# Nanobody changes at the surface of Dictyostelium nuclear transport factor 2

The target is nuclear transport factor 2 from Dictyostelium, a member of a family known for carrying Ran into the nucleus.

Target sequence: MQSVDPQVVGVGKQFVEHYYGIFDSNRAGLTQIYQQQTTLTWEGKFLSGADAIVKHIVELPFQQTNRKINSIDCQQTYQPGIMITVTGTLIIDGEAKNQLKFVQVFNLASNNGSFLLINDFFRLVLD

Starting binder, a 120-residue nanobody (VHH): QVQLVESGGGLVQPGGSLRLSCAASGFTLSSHYMSWVRQAPGEGFEWVSSISTSGKVEDGDSAKGRFTTSRDDAKNTLYLQMSNLQPEDTGVYYCATLYLASRGIFKYSWGQGTQVTVSS

Modelled complex:
Amino acid sequence: MQSVDPQVVGVGKQFVEHYYGIFDSNRAGLTQIYQQQTTLTWEGKFLSGADAIVKHIVELPFQQTNRKINSIDCQQTYQPGIMITVTGTLIIDGEAKNQLKFVQVFNLASNNGSFLLINDFFRLVLD
Amino acid sequence: QVQLVESGGGLVQPGGSLRLSCAASGFTLSSHYMSWVRQAPGEGFEWVSSISTSGKVEDGDSAKGRFTTSRDDAKNTLYLQMSNLQPEDTGVYYCATLYLASRGIFKYSWGQGTQVTVSS
């Protein structure tokens, strides 16, 4: 049966490590990742462009985050690029009562071995 | 000038062992998620294993129980210790990583590979 190319999975997992490494250590550094053409939907709020996206993220009402990644799923897209779906648990300010399940979807555009972030969706999973 | 150089391959009999090395330059290896992949003659790439920035190892089905991935941060080098090698393990082995080349631009890099041949 057909399976996802291991190189696609490798790129996707490594992007996630970069992204959350910056987010959880100093989220203002996400200016290194978000571009003018990038869009983010954060809990239903649509944001366009690196400045608006990073401002929103920096202004979130917490100091630090840690997270446990539960799953990372990757597929090639026809644009071309890689779609990445991440599920996990987010811990806000080190407080056990602030453990929140989340899903995040990244869409990377690719061009001859280079990748850049085009679309981003973040949602808390409420139950 | 990000560079990855694999070495340590060779000819080994079935049941034998090899230790592969991946020397990294131009970036700090321990700050990157690293992978071992392989390609058998006439086949596509197969994921062998990966190690996260925190040191957590994930193994592919072919590696479980036989291969051990580790790194030496002081030498900026990734290792794959292979044991109980079988003819099906024959192929070219690569280490690979994604790195931030410039603002907003990630590139995927791998080395030239090292040949592993398991044959009587």
């Amino acid at each position: 049966m057909q399976s996802v190319d291991p190189q696609v999975v490798g790129v996707g997992k490594q992007f996630v490590e970069h992204y959350y490494g910056i987010f959880d250590s100093n989220r203002a550094g996400l200016t290194q990742i978000y571009q003018q053409q990038t869009t983010l939907t954060w809990e239903g709020k649509f944001l366009s462009g690196a400045d608006a996206i990073v401002k929103h993220i920096v202004e979130l009402p917490f100091q630090q985050t840690n997270r446990k990644i539960n799953s990372i799923d990757c597929q090639q897209t026809y644009q071309p690029g890689i779609m990445i779906t991440v599920t996990g648990t987010l811990i806000i300010d080190g407080e056990a009562k602030n453990q929140l399940k989340f899903v995040q979807v990244f869409n990377l555009a690719s061009n001859n071995g280079s990748f850049l972030l085009i679309n981003d969706f973040f949602r808390l999973v409420l139950d | 000038q990000v560079q990855l150089v694999e070495s340590g391959g060779g000819l080994v009999q079935p049941g034998g062992s090899l230790r592969l090395s991946c020397a990294a330059s131009g970036f700090t290896l321990s700050s990157h998620y690293m992978s071992w992949v392989r390609q058998a003659p006439g086949e596509g790439f197969e994921w062998v294993s990966s190690i996260s920035t925190s040191g957590k190892v994930e193994d592919g089905d072919s590696a479980k129980g036989r291969f051990t991935t580790s790194r030496d941060d002081a030498k900026n080098t990734l290792y794959l210790q292979m044991s109980n090698l079988q003819p099906e393990d024959t192929g070219v082995y690569y280490c690979a990583t994604l790195y931030l080349a410039s603002r907003g631009i990630f590139k995927y890099s791998w080395g030239q590979g090292t040949q592993v041949t398991v044959s009587s």

The site spans a helical stretch from target Pro6 to Ile22, the region from Gln32 to Gln35, and Gly113 with the following strand, Ser114 to Leu116. Numbering is sequential along each chain, not by an antibody scheme. All structures and outcomes here are computed, not measured, and real binding may differ.

Every change is in the nanobody. Each mutant is built on and compared with the reference, the best design up to that point.

## p.Leu98Tyr

With p.Leu98Tyr, predicted binding is much weaker. Leu98, in CDR3, nestles against target Val11, Gln14, Phe15 and Phe115, while its backbone hydrogen-bonds to Gln14 and His18. The mutant cannot be placed on the target reliably, perhaps because a rigid phenol ring does not fit a space suited to leucine.

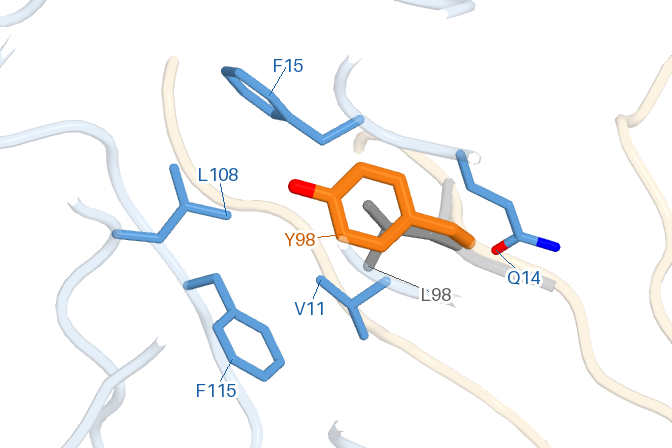
The p.Leu98Tyr change near target Val11, Gln14, Phe15 and Phe115, with the old side chain gray, the new one orange and target residues blue. Each close-up shows one of several predicted models, with close polar atoms joined by dashes; a bond that most other predictions lack is treated as absent in the text.

## p.Thr53Val

The p.Thr53Val mutant leaves predicted binding essentially unchanged and is not kept. This CDR2 threonine hydrogen-bonds to target Glu17. Valine lacks the hydroxyl but rests against Glu17 and bonds to it through the backbone, which may compensate.

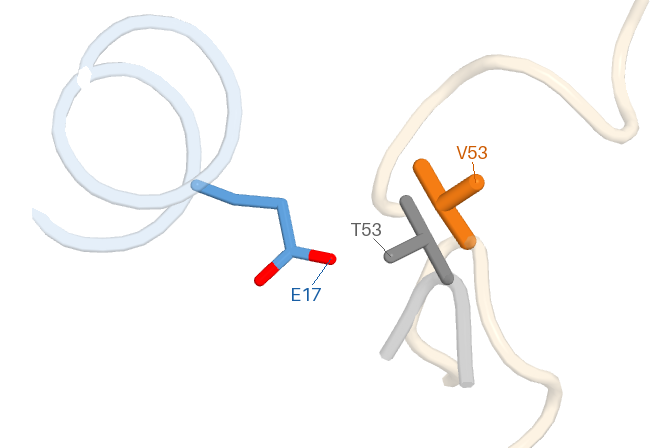
The p.Thr53Val change beside target Glu17.

## p.Ser52Arg

Introducing p.Ser52Arg makes predicted binding much stronger. Ser52, in CDR2, only grazes target Glu17, whereas the long, positive arginine lies along it and forms a salt bridge. This apparently outweighs the loss of the bridge between binder Glu58 and target Lys13. The mutant becomes the reference.

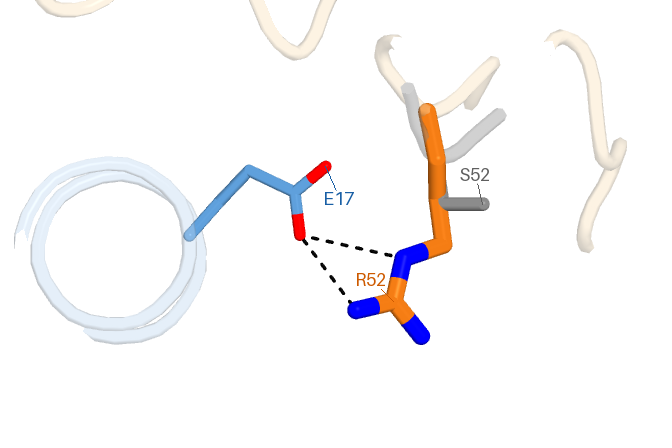
The p.Ser52Arg change beside target Glu17.

## p.Arg103Gly

For p.Arg103Gly, predicted binding is weaker, so the reference stands. Arg103, in CDR3, hydrogen-bonds to target Thr31 and leans on Gln32. Glycine gives these up for a backbone bond to Gln35. Neighboring binder Gly104 also loses its bonds to Gln32 and Gln35, suggesting that the loop shifts.

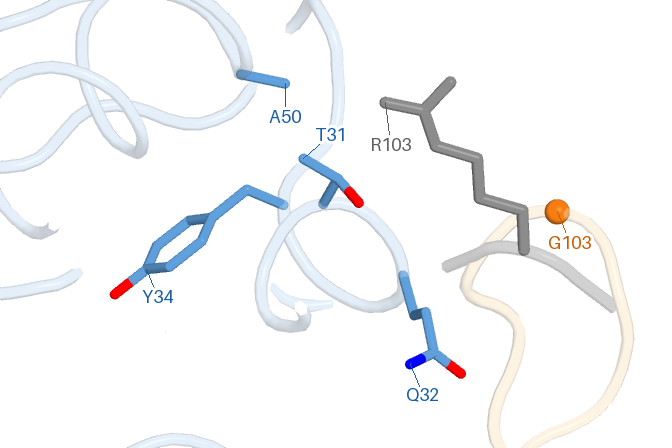
The p.Arg103Gly change near target Thr31, Gln32 and Tyr34.

## p.Phe106Trp

The p.Phe106Trp change gives far weaker predicted binding. Phe106, in CDR3, sits among target Phe15, His18, Ile33 and Phe115 and pairs backbones with Phe115. Tryptophan keeps all of this, and differences elsewhere are small, so the contacts do not explain the drop. The larger ring may strain the fit.

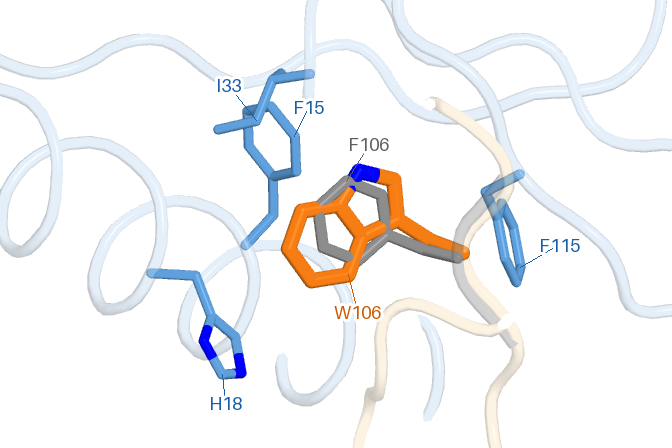
The p.Phe106Trp change among target Phe15, His18, Ile33 and Phe115.

## p.Leu98Met

Predicted binding of p.Leu98Met is much weaker. Leucine's fit against target Val11, Gln14 and Phe15 gives way to an uncertain complex. Methionine is also hydrophobic and similar in size, so leucine's branched shape seems to matter.

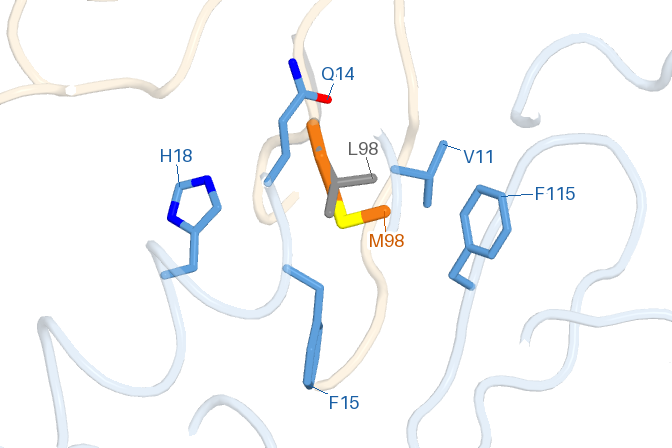
The p.Leu98Met change near target Val11, Gln14, Phe15 and His18.

## p.Tyr108Trp

With p.Tyr108Trp, predicted binding stays about level, and the change is not adopted. Tyr108, late in CDR3, lies against target Gln7 and Val11. Tryptophan also reaches Gly10 and Gln14 and pairs backbones with Gly113. Binder Arg52 and Arg103 lose some contact, possibly offsetting the gain.

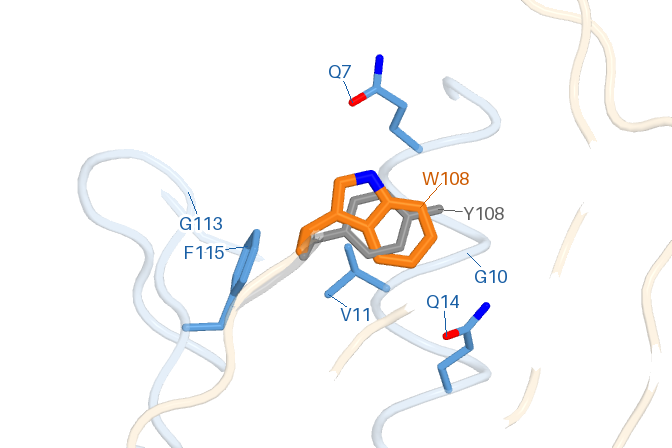
The p.Tyr108Trp change near target Gln7, Gly10, Val11, Gln14 and Gly113.

## p.Leu98His

The p.Leu98His mutant shows far weaker predicted binding. No dependable arrangement emerges for the complex. A flat, polar imidazole is probably a poor substitute for leucine against nonpolar target Val11 and Phe15.

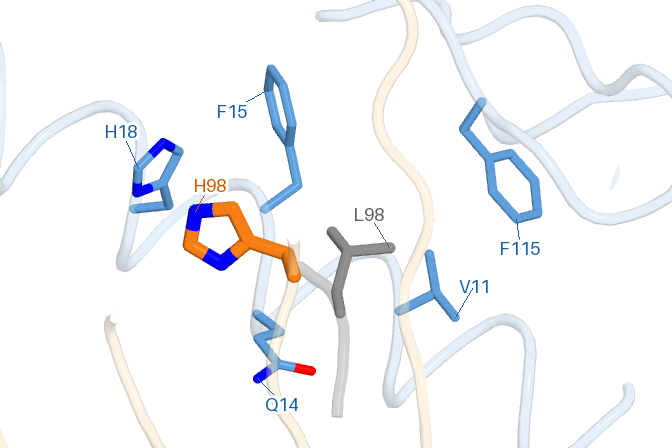
The p.Leu98His change near target Val11, Gln14, Phe15 and His18.

## p.Tyr108Asp

Making p.Tyr108Asp strengthens predicted binding, and the mutant becomes the reference. The ring's packing on target Gln7 and Val11 is replaced by a hydrogen bond to Gln7. Binder Ala96 gains a backbone bond to Gln14 and Leu98 meets Phe115, although Ile105 slips off Leu116. A small polar side chain may let CDR3 settle better.

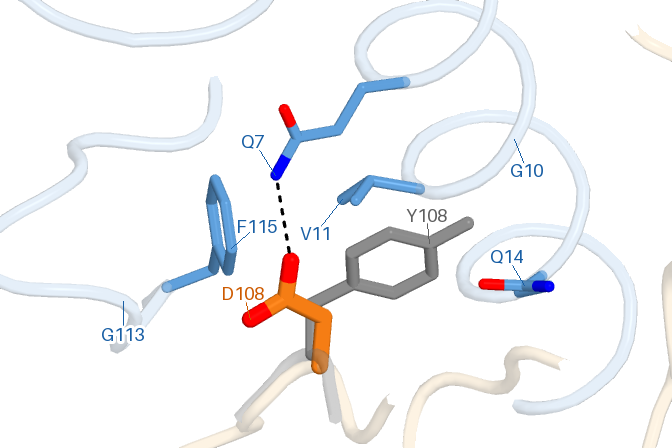
The p.Tyr108Asp change near target Gln7, Val11 and Gly113.

## p.Tyr99Ile + p.Arg103Gly + p.Ile105Val

Together, p.Tyr99Ile + p.Arg103Gly + p.Ile105Val give stronger predicted binding, and all are carried into the reference. In CDR3, Tyr99 only brushes target His18, and isoleucine there has no lasting contact. Gly103 again trades Thr31 and Gln32 for a backbone bond to Gln35. Val105 rests on Leu116, which Ile105 merely skims.

No single change can take the credit. Since p.Arg103Gly alone weakens predicted binding in an earlier reference, its effect may depend on its neighbors.

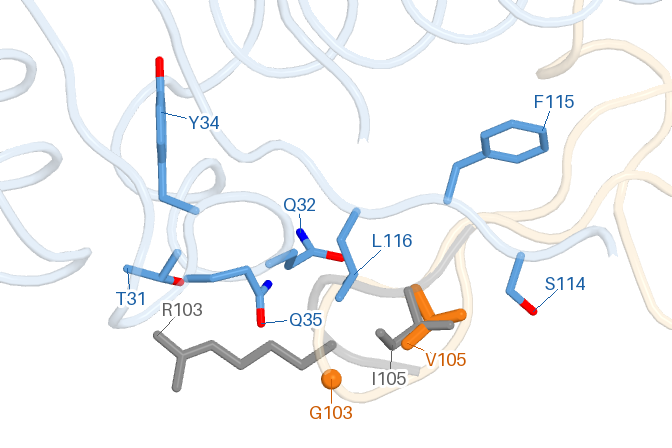
The p.Arg103Gly and p.Ile105Val changes near target Thr31, Gln32, Gln35 and Leu116.

## p.Asp108Tyr

With p.Asp108Tyr, predicted binding is weaker, and aspartate stays. In this reference, Asp108 touches target Val11 and pairs backbones with Gly113. Tyrosine keeps these interactions and adds packing on Gln7, so contacts do not account for the result. Still, aspartate is favored over tyrosine in both backgrounds.

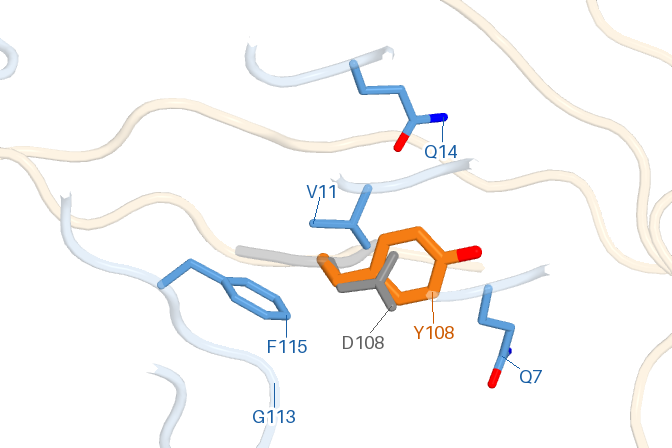
The p.Asp108Tyr change near target Gln7, Val11 and Gly113.

## p.Leu98Gln + p.Ile99Gly + p.Leu100Tyr

Combining p.Leu98Gln + p.Ile99Gly + p.Leu100Tyr makes predicted binding much weaker, with no trustworthy placement on the target. Beforehand, Ile99 has no stable contact and Leu100 lightly touches target His18, Ile22, Gln32 and Ile33. Losing the well-packed Leu98 is a plausible cause, given the other mutants there, but the changes are not separated.

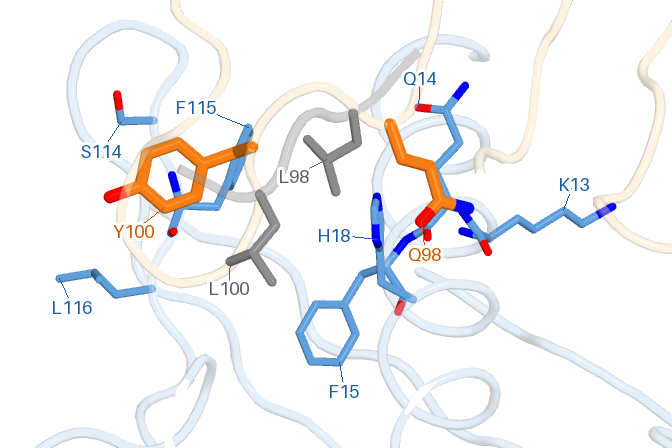
The p.Leu98Gln and p.Leu100Tyr changes, overlaid on the earlier design's pose, near target Gln14, Phe15, His18 and Phe115.

## p.Gly104Ser

The p.Gly104Ser change sharply weakens predicted binding. Gly104, in CDR3, hydrogen-bonds backbone to backbone with target Gln32, whereas the serine mutant has no well-defined binding position. The loop may need a conformation or a close approach that only glycine allows.

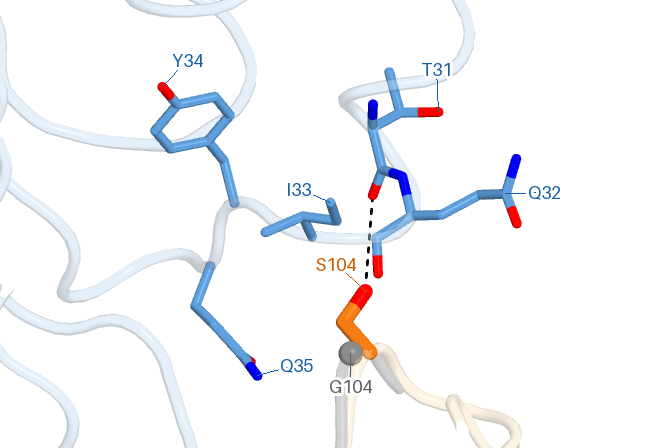
The p.Gly104Ser change near target Gln32, Ile33 and Gln35.

## p.Tyr33Glu + p.Val105Leu + p.Phe106Leu

For p.Tyr33Glu + p.Val105Leu + p.Phe106Leu, predicted binding is far weaker and the complex is uncertain. Tyr33, in CDR1, lies across target Lys13, Gln14 and Glu17, where glutamate could be repelled by Glu17. Leucine adds bulk where Val105 meets Leu116, and it removes the Phe106 ring from beside Phe15 and Phe115. Any of these could contribute.

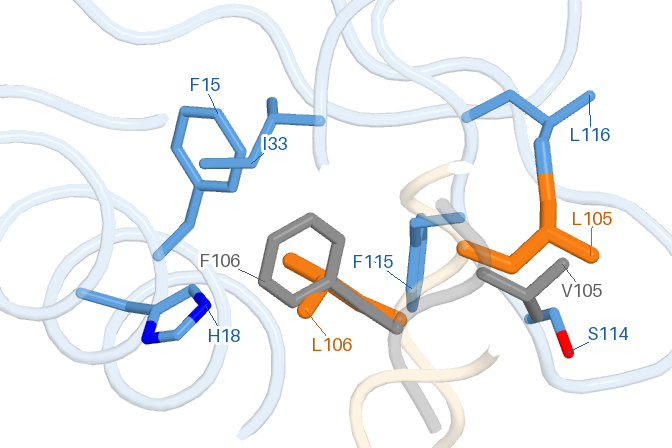
The p.Phe106Leu and p.Val105Leu changes near target Phe15, Ile33, Phe115 and Leu116.

## p.Phe106Ile

On its own, p.Phe106Ile leaves predicted binding much weaker, without a convincing docked arrangement. Isoleucine is hydrophobic but cannot mimic a flat ring among target Phe15, His18, Ile33 and Phe115. Taken with the tryptophan mutant, this suggests that both size and shape matter here.

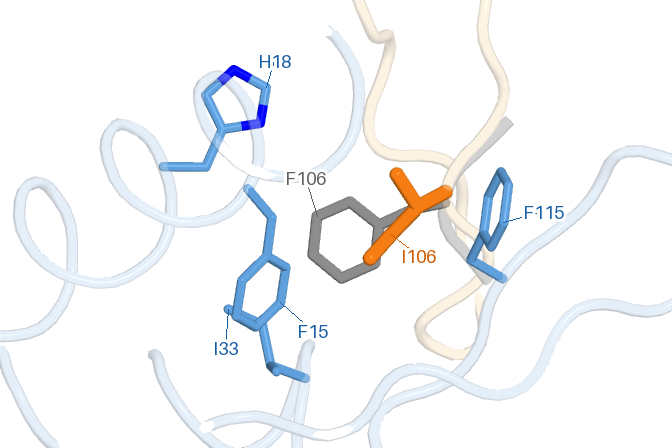
The p.Phe106Ile change among target Phe15, His18, Ile33 and Phe115.

## p.Tyr33Phe

Predicted binding of p.Tyr33Phe is much the same, and the reference keeps tyrosine. Phenylalanine preserves the packing on target Lys13, Gln14 and Glu17 and the backbone bond to Gln14, so the hydroxyl appears dispensable.

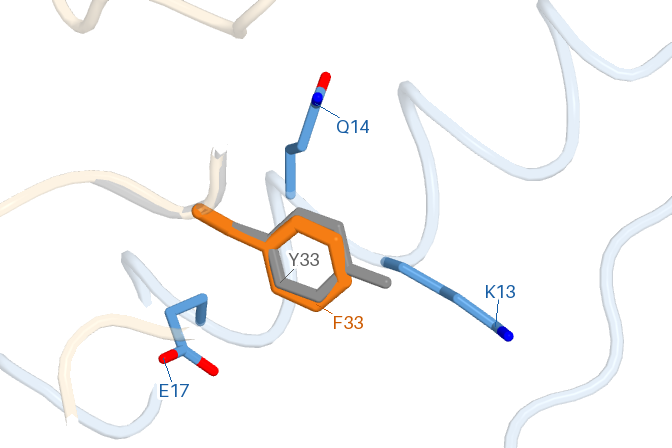
The p.Tyr33Phe change against target Lys13, Gln14 and Glu17.

## The resulting design

The best design carries p.Ser52Arg + p.Tyr99Ile + p.Arg103Gly + p.Ile105Val + p.Tyr108Asp. Its predicted binding is much stronger than that of the starting nanobody, and its interface is modelled with confidence.

Final sequence: QVQLVESGGGLVQPGGSLRLSCAASGFTLSSHYMSWVRQAPGEGFEWVSSIRTSGKVEDGDSAKGRFTTSRDDAKNTLYLQMSNLQPEDTGVYYCATLILASGGVFKDSWGQGTQVTVSS

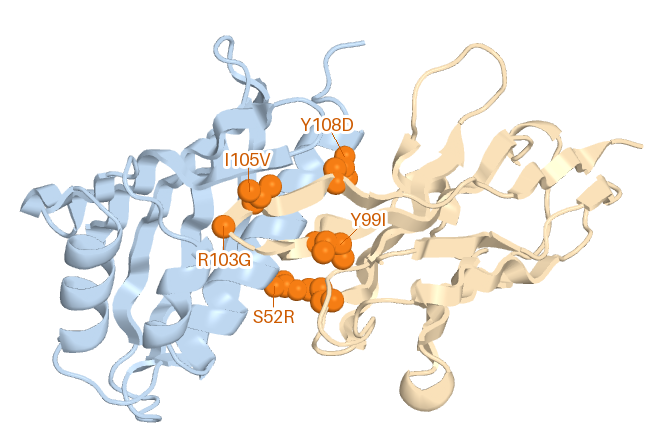
The final complex, with the target pale blue, the binder pale orange and side chains that differ from the start as orange spheres.

## What the predictions favor

The interface appears to rest on closely fitted CDR3 side chains: leucine at binder position 98, against target Val11, Gln14 and Phe15, and phenylalanine at 106, among Phe15, His18, Ile33 and Phe115. The predictions also favor glycine at 104, whose backbone pairs with target Gln32.

Around this core, they favor arginine at binder position 52 to pair with target Glu17, and aspartate over tyrosine at 108. Position 33 accepts tyrosine or phenylalanine, and 53 accepts threonine or valine. Ile99, Gly103 and Val105 are supported only as a set.

They argue against replacing binder Leu98 or Phe106, even with other hydrophobic residues, against adding a side chain at 104, and against removing Arg103 in isolation. Extra contact alone does not ensure stronger predicted binding.